The binder covered a surface of an SH3 domain-containing protein from Enterobacteriaceae where short strands met the loops beside them. This surface mixed aromatic and aliphatic side chains with arginines, glutamates and exposed backbone.

Target sequence: MSNFTELAVTGNVKTTMGVFTRRDNPSVFSPVAHELPAGSRVTIHGAVVGDAVEGNAHWYRVGEDTYIWAGACTRLEPYPEFPEMIRPNWIAIILHER

Starting antibody Fv: VH: QVQLKESGPGLVQPSQTLSLTCTVSGFSLTRYIVNWVRQATGRGLEWMGGVDYSGGETYNSALKSRLTITRDTSKSQVFLKMHSLQSEDTATYYCARGPDWLGHAESGRYAWGQGTTVTVSS VL: DIQMTQSPASLSASLGETVTIECRASEDIYDRLAWYQQKPGKSPQLLIYNANTLDTGVPSRFSGSGSGTQYSLKINSLQSEDVASYFCQHDDGNLWTFGGGTKLELK

Computed backbone of the complex, before any changes:
């Protein structure tokens, strides 16, 4: 089962740097789909928590199975309430979450 | 100026371990992937593997069982260690850098070292 | 894994001719393809990246084209300094795959 959940959100952002979109998973270990120069307009279709880059794990889905790191994009307003990452078992035990 | 330079022994005996160093300048190992590529005389280029800005390692599956790539970011060095050398491992070994793994490519796309020739003598 | 098939393996041409070298990928590579020139005893030198973008300082007689799985390098008006080996490369962001190369010689 995937450790990533997606929040349904639509919007438009622009890239703030040169950035790759990634196929299949919101991760820099997934294959590159497209290279976007800074200032590219991007339509988003979902918000997901993926692999962290520089401490930021927020990603947008921009195609059927294509993702962009949100840290390379202008901030969406309102900023999505990205789903909490699936916690390790030891955190769930300690917090006794219900 | 982006530069990469390979160094290591030119002659190694069969069954021994190869150790090579790539010393880089003009860019940070914390932002770029550095790859190792080899080329036997008169042959094509074979990608061996690389190490990313977080220290994560990716290997050619054909070489993975005997290949380790590591780095020391404070010395701007990337290392290649390959065990169980055979005559087929005689090649010129290159280190090379592409764009950073985010796609931020302000300082050129691909840069290659001059290569170092390794001969595995019988 | 993606495979890159490059053709021809060798090519002879006369000065002033136009030559074309082909590279085929086993699946869509999203235009992430580079072309290199390599002279004997030297490291590869980048000519073209992203299928059709010339690297800085590369003569305009070189051009790249293609999309999807089929790509080409074209050399217009062949010069003596163009005698070299040429190869394509796919870079998926993590893995590099090279074509087998094309050795270009003068007639």

All structures and binding effects described here were computed, and however plausible they seem, none was measured. Numbering is sequential along each chain rather than by an antibody scheme. Binder residues carry the prefix VH or VL, and residues without a prefix belong to the target.

In the starting model, CDR-H3 lay against F20, V28, V53 and W69 and hydrogen-bonded to F20 and R22, while the light chain covered R23, V32 and A33. Target E35 formed salt bridges with VH R109 and VL R32 and a hydrogen bond with VL N50. The starting design served as the first running best.

## Variant 1: VL N94L

VL N94, in CDR-L3, only grazed target F29 and S30. For the VL N94L variant, the interface was predicted to bind far worse. The complex could not be modelled reliably, so no contacts were available to explain the loss, and the substitution was dropped.

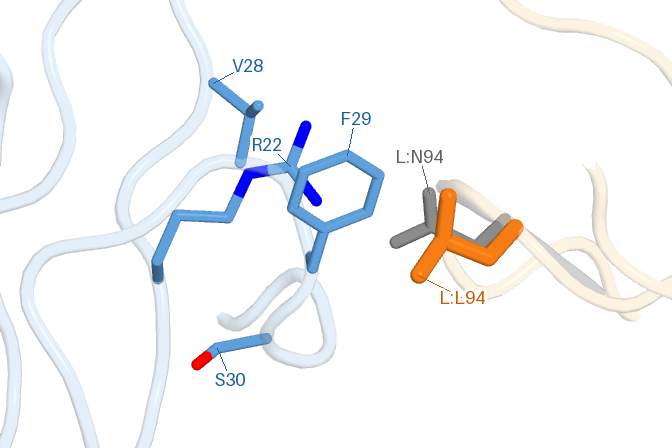
VL N94L, laid onto the earlier design's pose near R22, V28, F29 and S30, with the old side chain gray, the new one orange and target residues blue. Here and below, any dashes link polar atoms that lie close in one sampled model; the description keeps to bonds found in a majority of the models.

## Variant 2: VH P99L

VH P99, in CDR-H3, rested against the ring of target F20. With VH P99L engineered into the binder, the target was predicted to find it a much looser partner. No dependable binding mode emerged. Proline restricts the backbone and may have helped shape the loop in this sequence context. The starting design remained the running best.

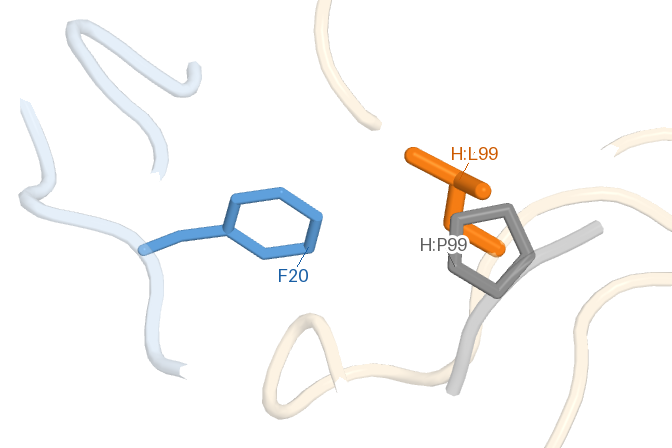
VH P99L beside target F20.

## Variant 3: VH D52N

VH D52, in CDR-H2, made only marginal contact with target F29. The predicted outcome of VH D52N was a gain in binding. The asparagine settled against F29 and VL D92 gained contact with P31, although the salt bridge from VL R32 to E35 was lost. A neutral amide is cheaper to strip of water than a carboxylate, which probably suited the neighbouring aromatic ring. This variant became the running best.

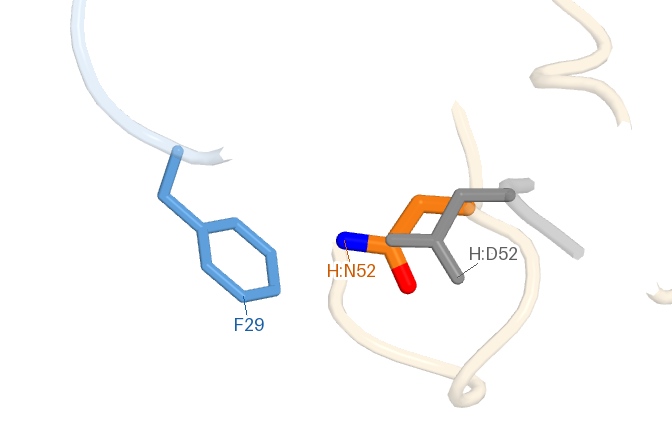
VH D52N beside target F29.

## Variant 4: VH D100S

VH D100, in CDR-H3, brushed target F20. When VH D100S was introduced, the computed verdict for binding was impairment. Serine touched F20 just as lightly, but VH H104 moved from M17 to E35, where it made a hydrogen bond involving backbone, and VL D92 lost P31. The cost therefore seemed indirect, perhaps arising from a rearranged loop. The substitution was not kept.

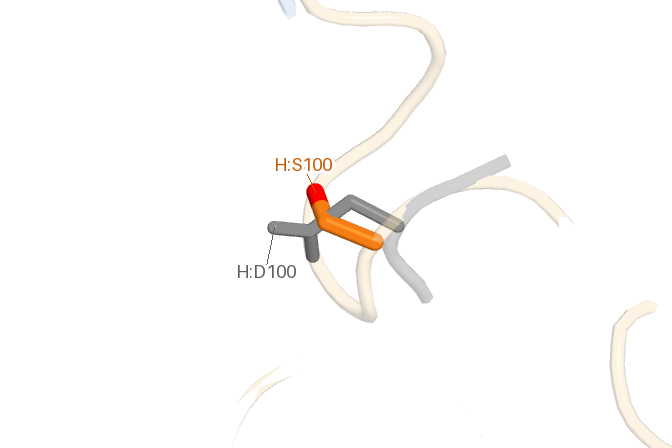
VH D100S, with no target residue close enough to be drawn.

## Variant 5: VH G103S + VH H104N + VL G93A

In CDR-H3, VH G103 skimmed F20 and VH H104 lay against M17, while VL G93 in CDR-L3 lightly met R22 and V32. Predicted binding with the three substitutions worsened greatly. VH N104 sat against E35 instead of M17. VH S103 reached G18, V19 and F20, and VL A93 reached R22, V28, S30 and V32, all only faintly. Replacing the glycines may have strained the loops, but no single cause could be isolated, and the set was discarded.

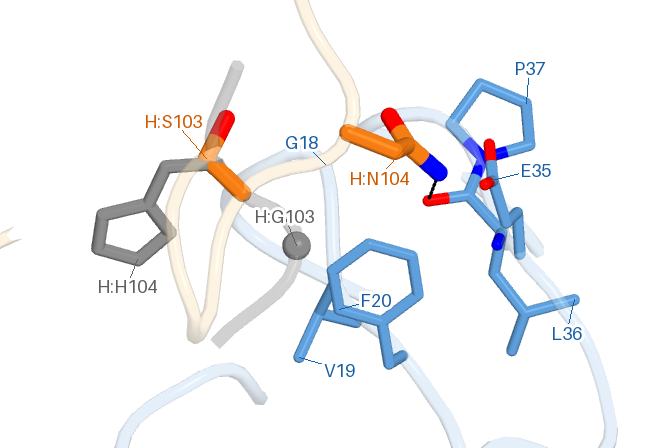
VH H104N + VH G103S, with the old binder laid onto the new pose, near target G18, V19, F20, E35, L36 and P37.

## Variant 6: VH P99L + VH D100Y + VL Y30R

VH P99 rested on F20, VH D100 brushed it, and VL Y30 in CDR-L1 covered R23 and A33. For this variant, the interface was predicted to bind worse. VH L99 kept the F20 contact, and VH Y100 added little despite its size. VL R30 still covered R23 and A33 but placed a positive charge next to R23, a plausible source of repulsion. VL R32 regained its salt bridge to E35, while VH H104 lost M17. The running best was unchanged.

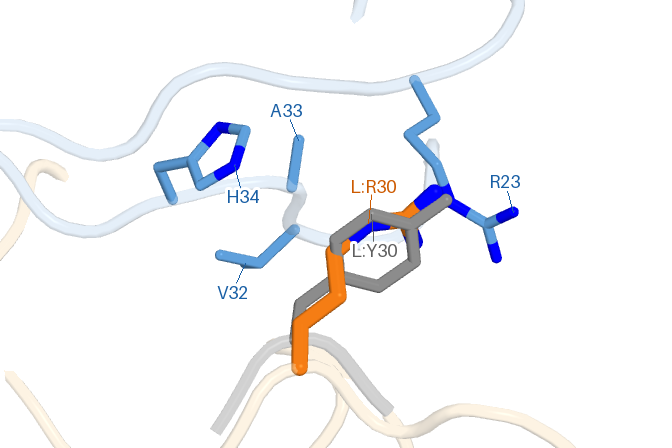
VL Y30R near target R23, V32, A33 and H34.

## Variant 7: VH S54T + VL Y30R + VL N94H

VH S54, in CDR-H2, grazed F29, and VL Y30 covered R23 and A33. In the running best, VL N94 lay against F29 and hydrogen-bonded to its backbone. With these three changes, the target was expected to find the binder a looser partner.

The pose shifted. VH T54 remained peripheral, and VL H94 kept the F29 interactions and added P31, which VL D92 lost. VL R30 hydrogen-bonded to the backbone of V32 and A33, and the salt bridge from VL R32 to E35 returned. The new arginine again sat near R23, so repulsion was a reasonable suspect, although VL Y30R was never tested alone. None of the three was retained.

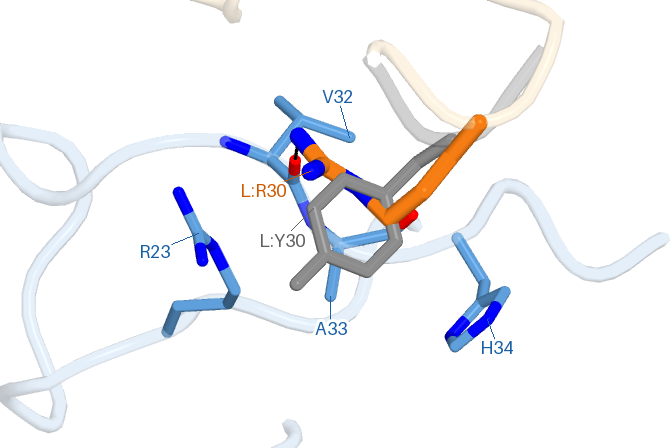
VL Y30R alongside target R23, V32, A33 and H34.

## Variant 8: VH W101K

VH W101, in CDR-H3, leaned on V28 and hydrogen-bonded to R22 through its backbone. The modelled outcome of VH W101K was no real change in binding. Lysine preserved the hydrogen bond but gave up V28. VH Y53 gained F29, while VH H104 lost M17 and VL D92 lost P31. The backbone thus appeared to matter more here than the indole ring. The running best kept its tryptophan.

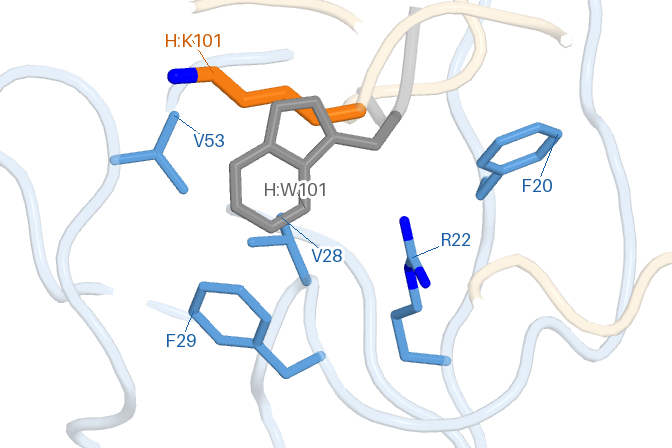
VH W101K among target F20, R22, V28, F29 and V53.

## Variant 9: VH N52D + VH G56S + VH W101P

VH N52 lay against F29, VH G56 in CDR-H2 had no steady target contact, and VH W101 engaged R22 and V28. Once these substitutions were introduced, the predicted verdict was severe impairment. The binder could not be placed with any certainty. Restoring the aspartate undid an earlier gain, and proline may have distorted the backbone that bonded to R22, but their shares could not be separated. The variant was set aside.

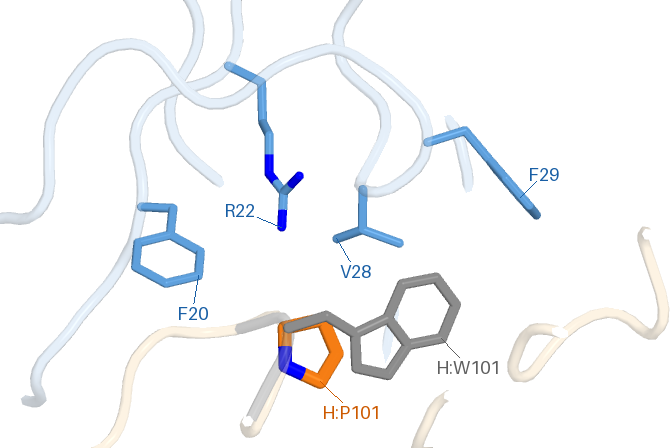
VH W101P near target F20, R22, V28 and F29.

## Variant 10: VL N94L

This substitution was now made alongside VH N52, in a design where VL N94 touched F29 and hydrogen-bonded to its backbone. Predicted binding with VL N94L held. Leucine gave up the hydrogen bond but spread over F29, S30 and P31; VH Y53 gained F29, and VL D92 lost P31. Nonpolar contact apparently offset the lost bond, and the contrast with variant 1 pointed to a strong dependence on background. The running best stayed as it was.

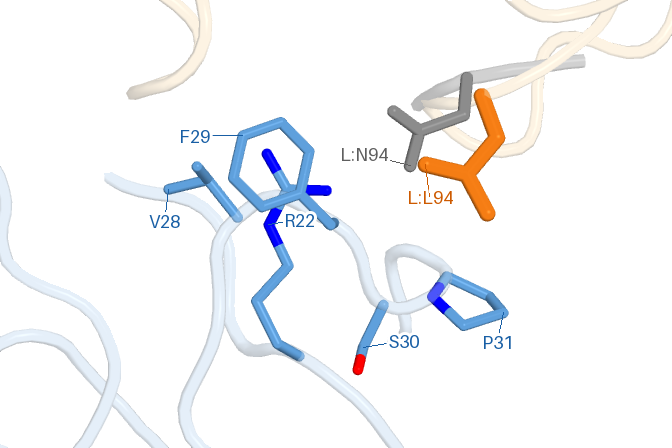
VL N94L beside target R22, V28, F29, S30 and P31.

## Variant 11: VH L102F + VH G103R + VL N50S

VH L102 made a main-chain hydrogen bond with the backbone of F20 and touched W69. VH G103 skimmed F20, and VL N50 in CDR-L2 hydrogen-bonded to E35. For this variant, the interface was predicted to bind far worse. No trustworthy arrangement was obtained. Two bulkier side chains may have crowded the backbone pairing, and serine may have been too short to reach E35. The substitutions were not carried forward.

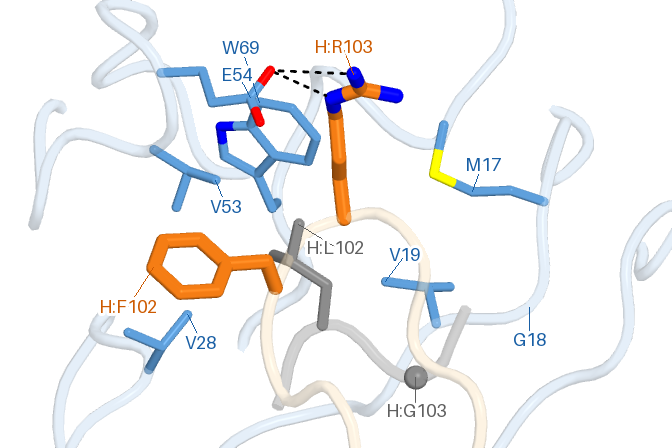
VH L102F + VH G103R near target M17, G18, V19, V28, V53, E54 and W69.

## Variant 12: VH Y53W + VL R32A + VL D92L

VH Y53 in CDR-H2 touched V28, and VL R32 in CDR-L1 lay across F20 and V32. VL D92 in CDR-L3 met P31 and paired its backbone with that of V32. With all three replaced, the target was predicted to find the binder a much looser partner. The modelled placement was too uncertain to interpret. Trimming the arginine to alanine could have left a gap, but the other changes might equally have contributed. The running best was retained.

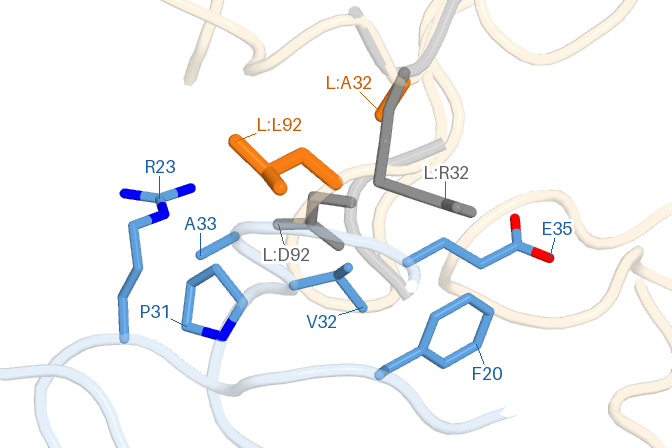
VL D92L + VL R32A, laid onto the earlier design's pose, near target F20, R23, P31, V32, A33 and E35.

## Variant 13: VL N50D

VL N50 hydrogen-bonded to target E35. The computed outcome of VL N50D was a loss of binding. The hydrogen bond disappeared, leaving two carboxylates close together. Because the side chain hardly changed in size, the lost donor and the charge repulsion were the likely causes. Asparagine was kept.

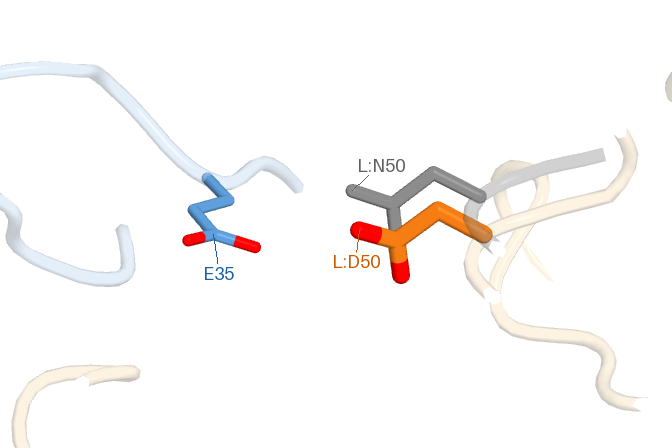
VL N50D beside target E35.

## Variant 14: VH P99L + VH D100S + VL N94L

VH P99 rested on F20, VH D100 brushed it, and VL N94 engaged F29 and its backbone. When the three substitutions were introduced together, the predicted verdict was improvement.

The pose shifted, with VH L99 contacting both F20 and V32, VH S100 grazing F20 and R22, and VL L94 resting on P31. VH Y53 hydrogen-bonded to the V28 backbone and, with VH S54, closed against F29. Contacts were lost between VH H104 and M17, VL R32 and F20, and VL D92 and P31. None of these substitutions had helped alone, although VH P99L had been tried singly only in the starting design. The gain probably came from their joint repositioning of the binder, and this variant became the running best.

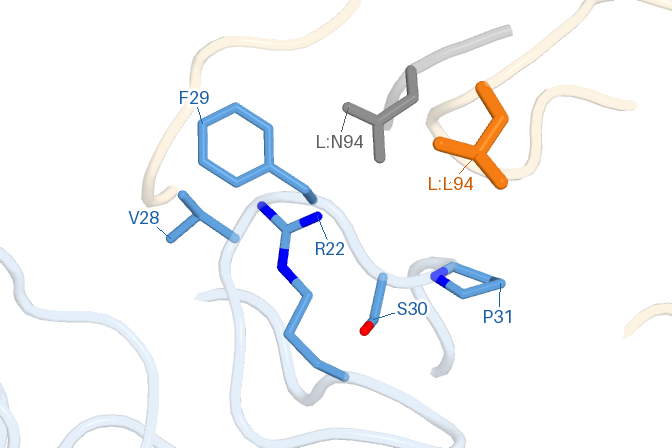
VL N94L near target R22, V28, F29, S30 and P31.

## Variant 15: VH S100R

VH S100 lightly touched F20 and R22. Predicted binding with VH S100R improved. The arginine only grazed F20 and formed no salt bridge with the target, so the contacts did not explain the gain. The substitution was kept.

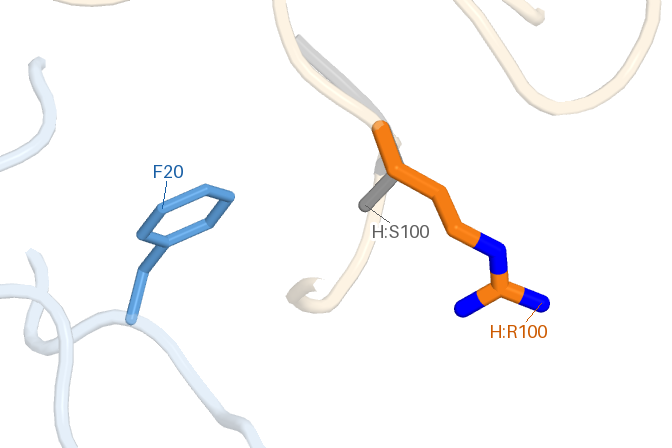
VH S100R beside target F20.

## The final design and the target's preferences

Variant 15 was the best design overall, differing from the start by VH D52N + VH P99L + VH D100R + VL N94L. Its predicted binding was far better than that of the starting design, and its interface was modelled with confidence.

Final sequence: VH: QVQLKESGPGLVQPSQTLSLTCTVSGFSLTRYIVNWVRQATGRGLEWMGGVNYSGGETYNSALKSRLTITRDTSKSQVFLKMHSLQSEDTATYYCARGLRWLGHAESGRYAWGQGTTVTVSS VL: DIQMTQSPASLSASLGETVTIECRASEDIYDRLAWYQQKPGKSPQLLIYNANTLDTGVPSRFSGSGSGTQYSLKINSLQSEDVASYFCQHDDGLLWTFGGGTKLELK

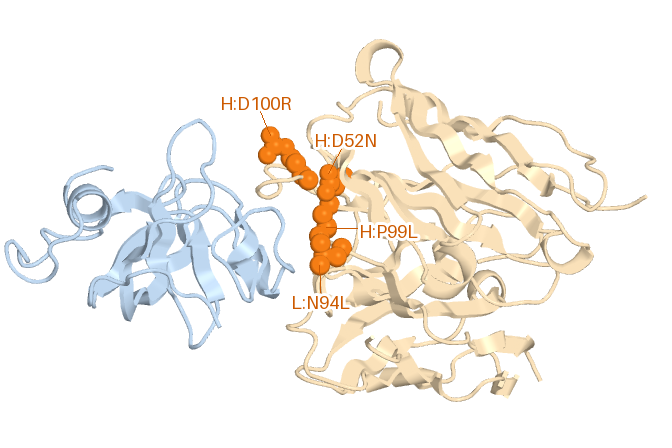
The whole final complex, with the target pale blue, the binder pale orange and side chains that differ from the start shown as orange spheres.

The predictions favored nonpolar coverage anchored by backbone hydrogen bonds, from VH W101 to R22, VH L102 to F20 and VL D92 to V32. Leucine suited VH 102, where it contacted M17, V19, V53 and W69. Leucines at VH 99, against F20 and V32, and at VL 94, against P31, were favored only in a combination that also changed VH 100. Arginine was then preferred to serine at that position, for reasons that remained unclear. VH 101 tolerated lysine as well as tryptophan.

Around V28 and F29, the models favored uncharged residues: VH N52, Y53 and S54. Target E35 was served by a neutral donor at VL N50 and a positive charge at VH R109, while VL Y30 covered R23 and A33 and VL R32 covered V32 and A33.

The predictions argued against acidic side chains beside E35 or F29. Less firmly, since these changes came only in combinations, they disfavored arginine beside R23, proline at VH 101 and larger residues at VH 102 and 103. They also cautioned against judging a substitution from a single background.